The target was a DUF4031 domain-containing protein from Actinomycetota.

Target sequence: MLLIDRPIFHRDGRRFAHLISDLSLDELHDGARRLGLDRSFHRDHYDIPEEYVGEVLAAGVHQVDPREIVHALRRAGLRASRLQR

Starting nanobody, numbered sequentially rather than by an antibody scheme: EVQLVESGGGLVQAGGSLRLSCAASGFTVSDYVTGWYRQAPGKQRVVVASIFVSGRTKYPDSVKGRFTISRDNAKNTVYLQMNSLKPEDTAVYYCAKVNDVFDDSYNHWGQGTQVTVSS

Every structure and binding outcome here was computed, not measured.

## Variant 1: Arg56→His, Tyr106→Gly

The variant with Arg56→His and Tyr106→Gly was predicted to bind more strongly than the starting nanobody. In CDR2, Arg56 had touched target Ala58 and formed a salt bridge with target Glu55; histidine hydrogen-bonded to that glutamate instead. In CDR3, glycine gave up tyrosine's hold on target Arg39, which binder Asp103 and Ser105 now engaged. Neither substitution could be credited alone, and both entered the template, the best design so far.

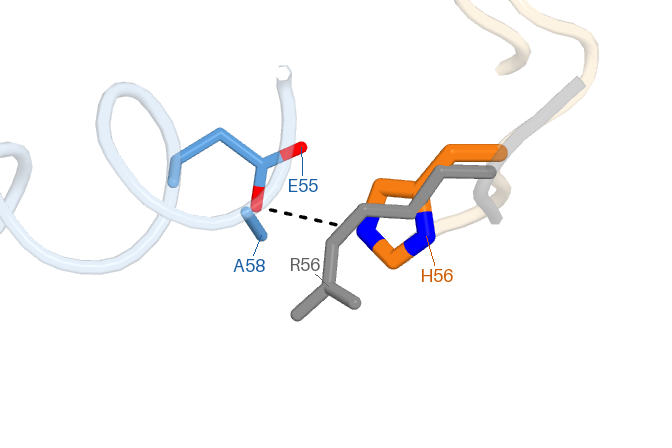
Arg56→His near target Glu55 and Ala58, with the old side chain gray, the new one orange and target residues blue. Throughout, dashed lines are the polar contacts of just the one model drawn; only those that persist from model to model count as bonds in the text.

## Variant 2: Asn99→Arg, Asp100→Asn

Once Asn99→Arg and Asp100→Asn were in the sequence, predicted affinity was higher. Asn99 had only grazed the target, whereas arginine formed a salt bridge with target Asp38. Binder position 100 traded hydrogen bonds to the target backbone for packing against its Leu37 and Asp38. A more positive CDR3 plausibly suited that aspartate, and both substitutions were carried forward.

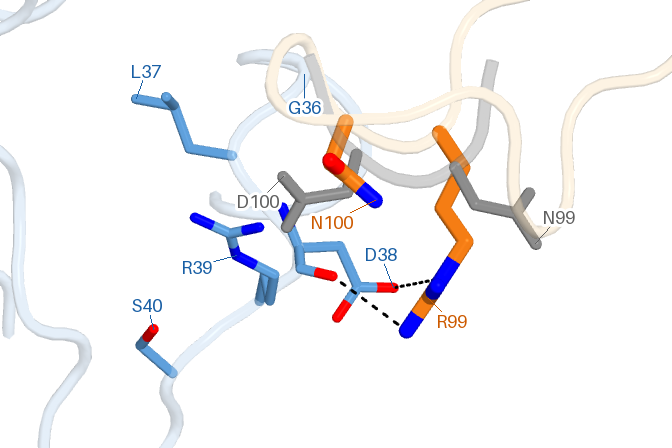
Asn99→Arg and Asp100→Asn beside target Gly36 through Ser40.

## Variant 3: Gly106→Tyr

With Gly106→Tyr, the complex was expected to form more readily. Glycine had made no lasting contact, but the restored tyrosine lay against target Asp38 and Arg39 and hydrogen-bonded to the Asp38 backbone. Binder Arg99 and Asp103 lost salt bridges, while Arg99 paired backbones with target Leu37, and binder Asn100 bonded to target Asp38 and Ser40. This network apparently outweighed the lost charge pairs, and the variant became the template.

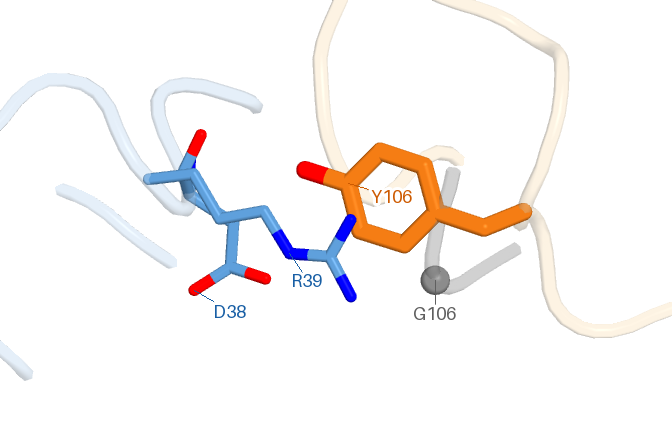
Gly106→Tyr beside target Asp38 and Arg39.

## Variant 4: Tyr32→Val, Val53→His

The Tyr32→Val, Val53→His variant showed far weaker predicted binding than the template. In CDR1, Tyr32 had rested on Arg33 and Arg34 of a target helix, which the shorter valine scarcely reached. Binder position 53 shifted from target Ala59 to Arg34, and binder Asp31 lost its salt bridge to that arginine. The template stayed unchanged.

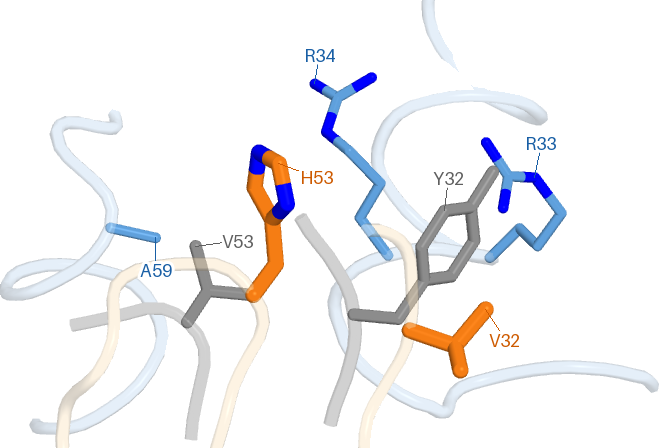
Tyr32→Val and Val53→His with target Arg33, Arg34 and Ala59.

## Variant 5: Val33→Leu, Val101→Pro

Once Val33→Leu and Val101→Pro were introduced, computed affinity fell sharply. The valines had made backbone hydrogen bonds with target Arg34 and Gly36, respectively. Proline lacks an amide hydrogen and might have disrupted such pairing, but the variant could not be placed reliably, so its contacts were unknown.

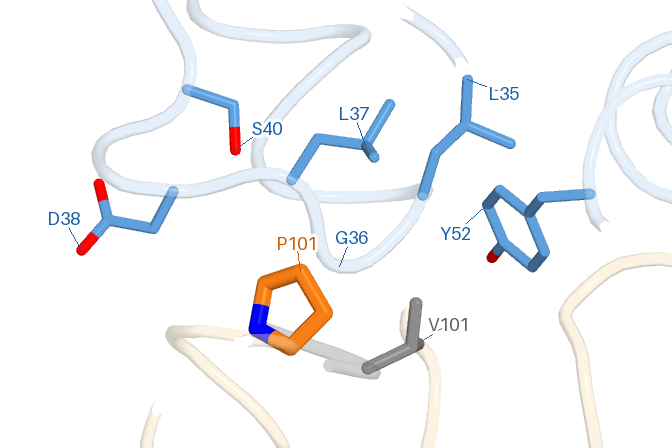
Val101→Pro, overlaid on the template's pose, near target Gly36 and Tyr52.

## Variant 6: Phe52→Leu, Tyr106→Asp

With Phe52→Leu and Tyr106→Asp, the complex was predicted to form much less readily. Leucine kept phenylalanine's contact with target Glu55 but not with target Tyr52. Aspartate gained a salt bridge to target Arg39, yet CDR3 lost hydrogen bonds to target Leu37, Asp38 and Ser40. Charge pairing seemed a poor replacement for what the rings had provided.

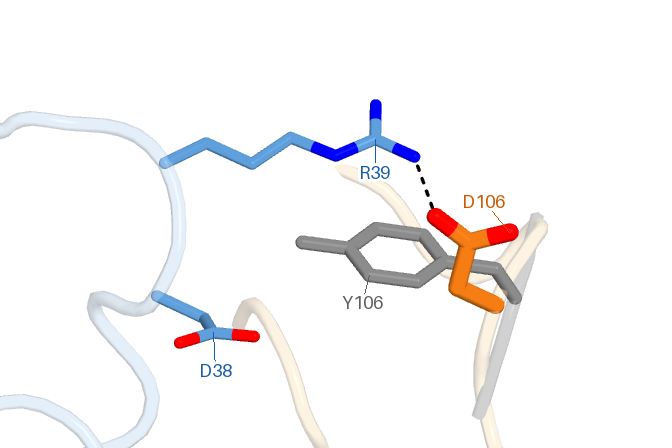
Tyr106→Asp beside target Asp38 and Arg39.

## Variant 7: Asp31→Pro, Phe52→Asn

The Asp31→Pro, Phe52→Asn variant was expected to bind far more weakly than the template. Proline still touched target Arg34 but could not keep the salt bridge. Asparagine replaced aromatic packing against target Tyr52 and Glu55 with a hydrogen bond to the glutamate. Either loss could have mattered.

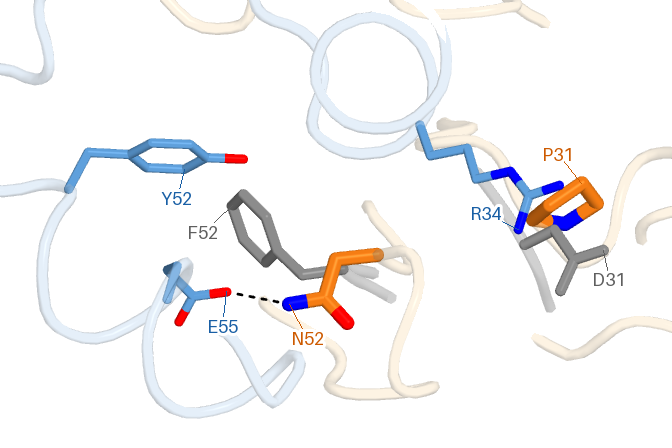
Asp31→Pro and Phe52→Asn with target Arg34, Tyr52 and Glu55.

## Variant 8: Asp31→Glu, Tyr32→Phe

Once Asp31→Glu and Tyr32→Phe were in place, predicted affinity was essentially unchanged. Glutamate preserved the salt bridge to target Arg34, and phenylalanine the packing against target Arg33 and Arg34. An acid and an aromatic ring appeared sufficient here, although neither substitution was adopted.

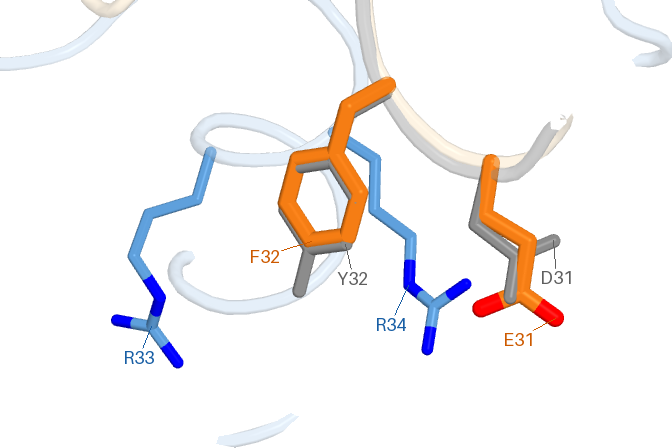
Asp31→Glu and Tyr32→Phe beside target Arg33 and Arg34.

## Variant 9: Val33→Leu

With Val33→Leu alone, the modelled complex formed far less readily. Leucine kept the backbone bond to target Arg34 but lost valine's contact with target Leu35, and binder Val101 no longer rested on target Gly36. The longer side chain probably fitted poorly, which could also have been enough to explain variant 5.

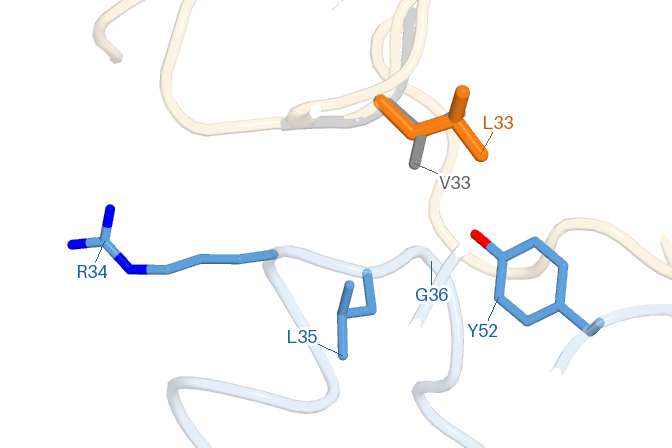
Val33→Leu among target Arg34, Leu35, Gly36 and Tyr52.

## Variant 10: Asn100→Leu, Tyr106→Gly

The Asn100→Leu, Tyr106→Gly variant was predicted to bind much more weakly than the template. It removed side chains that had hydrogen-bonded to the target's Asp38 backbone and, for Asn100, to target Ser40. Those losses were a likely cause, but no dependable structure emerged to show the new contacts.

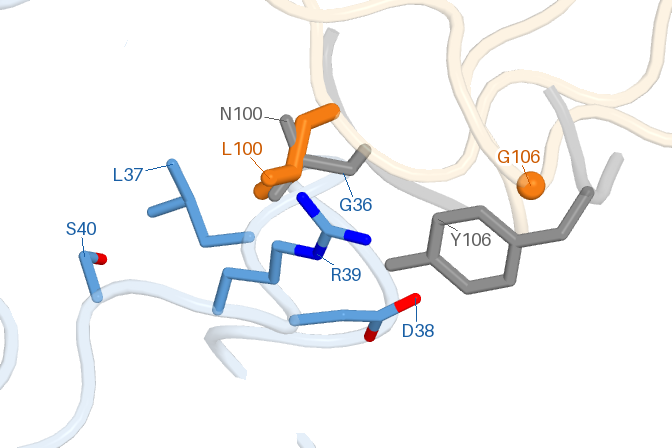
Asn100→Leu and Tyr106→Gly with target Gly36 through Ser40.

## Variant 11: Asn100→Ser

Once Asn100→Ser was in the sequence, computed affinity was far lower. Serine merely brushed target Gly36, giving up asparagine's bonds to target Asp38 and Ser40, and binder Tyr106 also lost its bond to Asp38. Although polar, serine was presumably too short for the role.

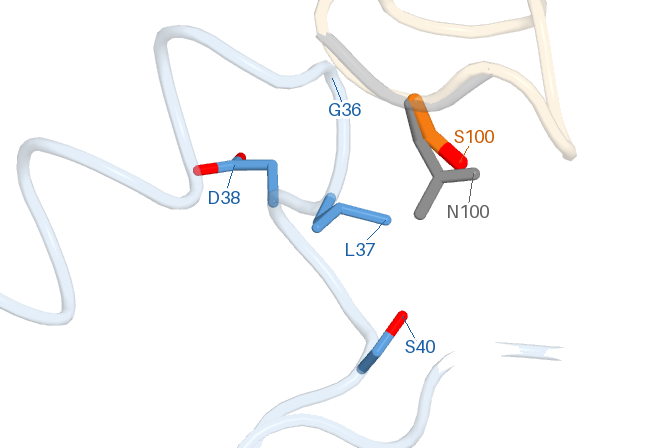
Asn100→Ser near target Gly36, Leu37, Asp38 and Ser40.

## Variant 12: Asp31→Glu, Arg99→His

With Asp31→Glu and Arg99→His, the complex was expected to form less readily. Glutamate retained the salt bridge to target Arg34, and histidine the backbone pairing with target Leu37 and Asp38. However, binder Asn100 lost its hydrogen bond to target Ser40, as did binder Tyr106 to target Asp38, suggesting an indirect cost.

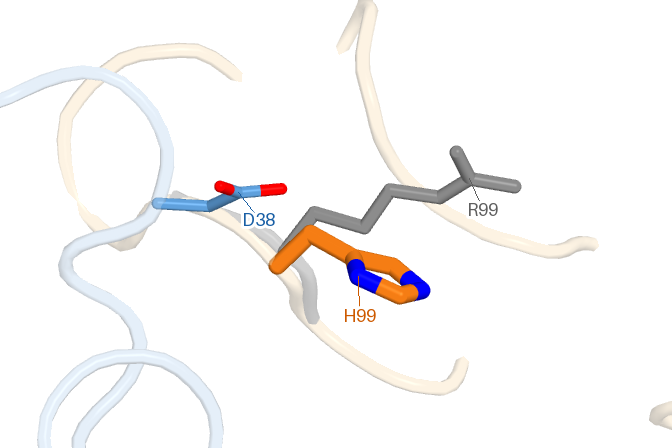
Arg99→His beside target Asp38.

## Variant 13: Asp31→Tyr, Tyr106→Trp

The Asp31→Tyr, Tyr106→Trp variant showed far weaker modelled binding than the template. Tyr31 touched target Arg34 without the former salt bridge. Tryptophan still lay against target Arg39 but lost tyrosine's packing and hydrogen bond at target Asp38. Extra bulk apparently could not replace those polar contacts.

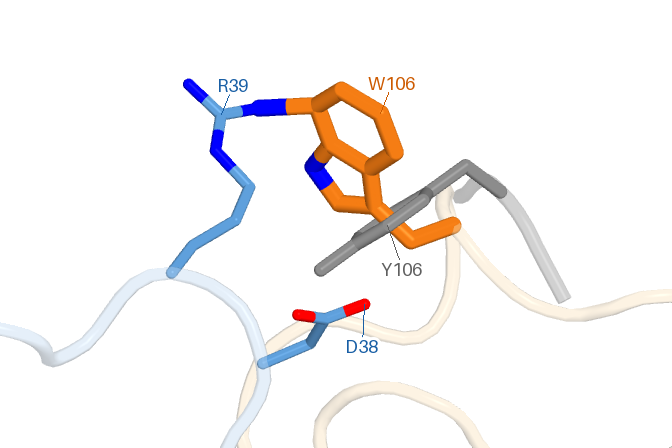
Tyr106→Trp beside target Asp38 and Arg39.

## Variant 14: Arg99→Lys

Once Arg99→Lys was introduced, predicted affinity stayed about level. Lysine paired backbones with target Leu37 and Asp38 as arginine had, although binder Asn100 lost its bond to target Ser40. Together with variant 12, this hinted that a long, basic side chain suited the position. The template kept arginine.

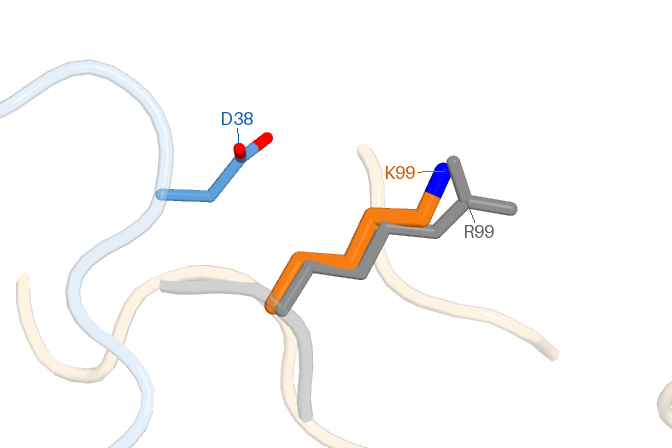
Arg99→Lys beside target Asp38.

## Variant 15: Asn100→Gly

With Asn100→Gly, the complex was predicted to form far less readily. Glycine removed the amide that had reached target Asp38 and Ser40, and may also have loosened CDR3. Its placement was too uncertain to reveal any new contacts.

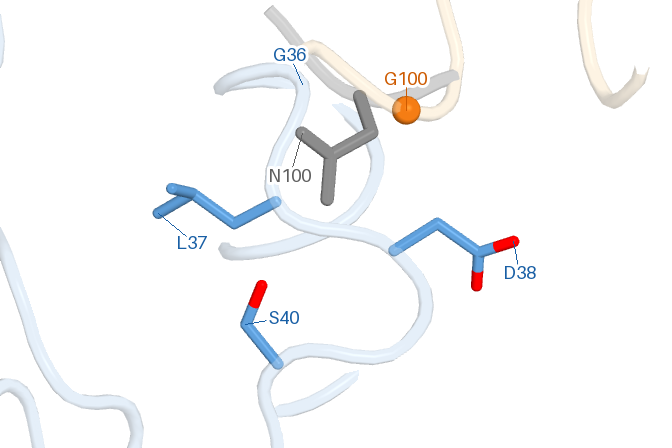
Asn100→Gly, overlaid on the template's pose, near target Asp38 and Ser40.

## Variant 16: Tyr32→Ser, Asn100→Gln

The Tyr32→Ser, Asn100→Gln variant was expected to bind far more weakly than the template. Serine lost nearly all of tyrosine's contact with target Arg33 and Arg34. Glutamine kept asparagine's hydrogen bonds and also reached target Leu37 and Arg39, but binder Tyr106 lost its bond to target Asp38. As in variant 4, the missing ring was a plausible cause that was not isolated.

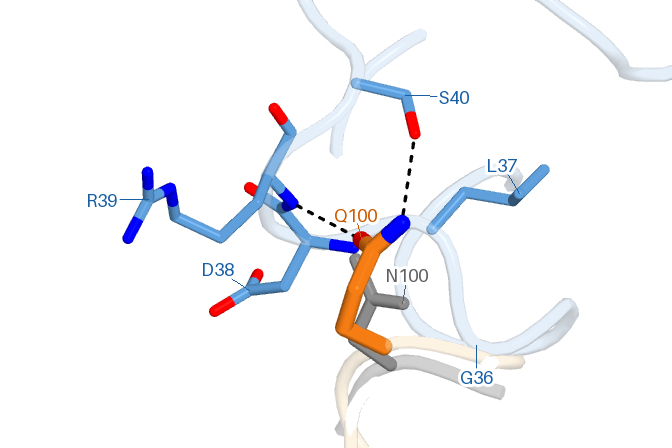
Asn100→Gln beside target Gly36 through Ser40.

## What the predictions favored

The best design was variant 3, which differed from the start by Arg56→His, Asn99→Arg and Asp100→Asn. Its interface was confidently modelled, and its predicted binding was far stronger than the starting nanobody's.

Final sequence: EVQLVESGGGLVQAGGSLRLSCAASGFTVSDYVTGWYRQAPGKQRVVVASIFVSGHTKYPDSVKGRFTISRDNAKNTVYLQMNSLKPEDTAVYYCAKVRNVFDDSYNHWGQGTQVTVSS

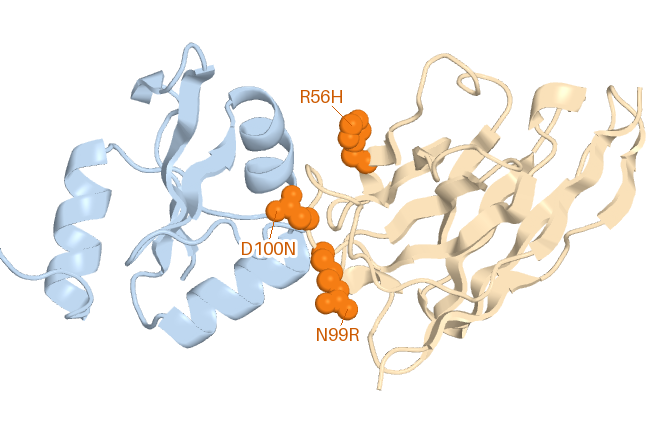
The final complex, with the target pale blue, the binder pale orange and side chains that differ from the start as orange spheres.

Along the target's Gly36–Ser40 loop, the predictions favored a hydrogen-bonded CDR3, with backbone pairing through binder positions 99 and 101, arginine or lysine at 99, asparagine at 100 and tyrosine at 106. Binder Phe102, never varied, covered target Pro49 and Tyr52.

Against the target's helices, they favored a compact valine at binder position 33. Paired substitutions also suggested an acid at 31 and aromatic rings at 32 and 52, with histidine at 56 accommodated beside target Glu55.

They disfavored shrinking binder Asn100, lengthening Val33 to leucine and stripping rings from the final interface. New salt bridges did not rescue variants that gave up this packing and hydrogen bonding.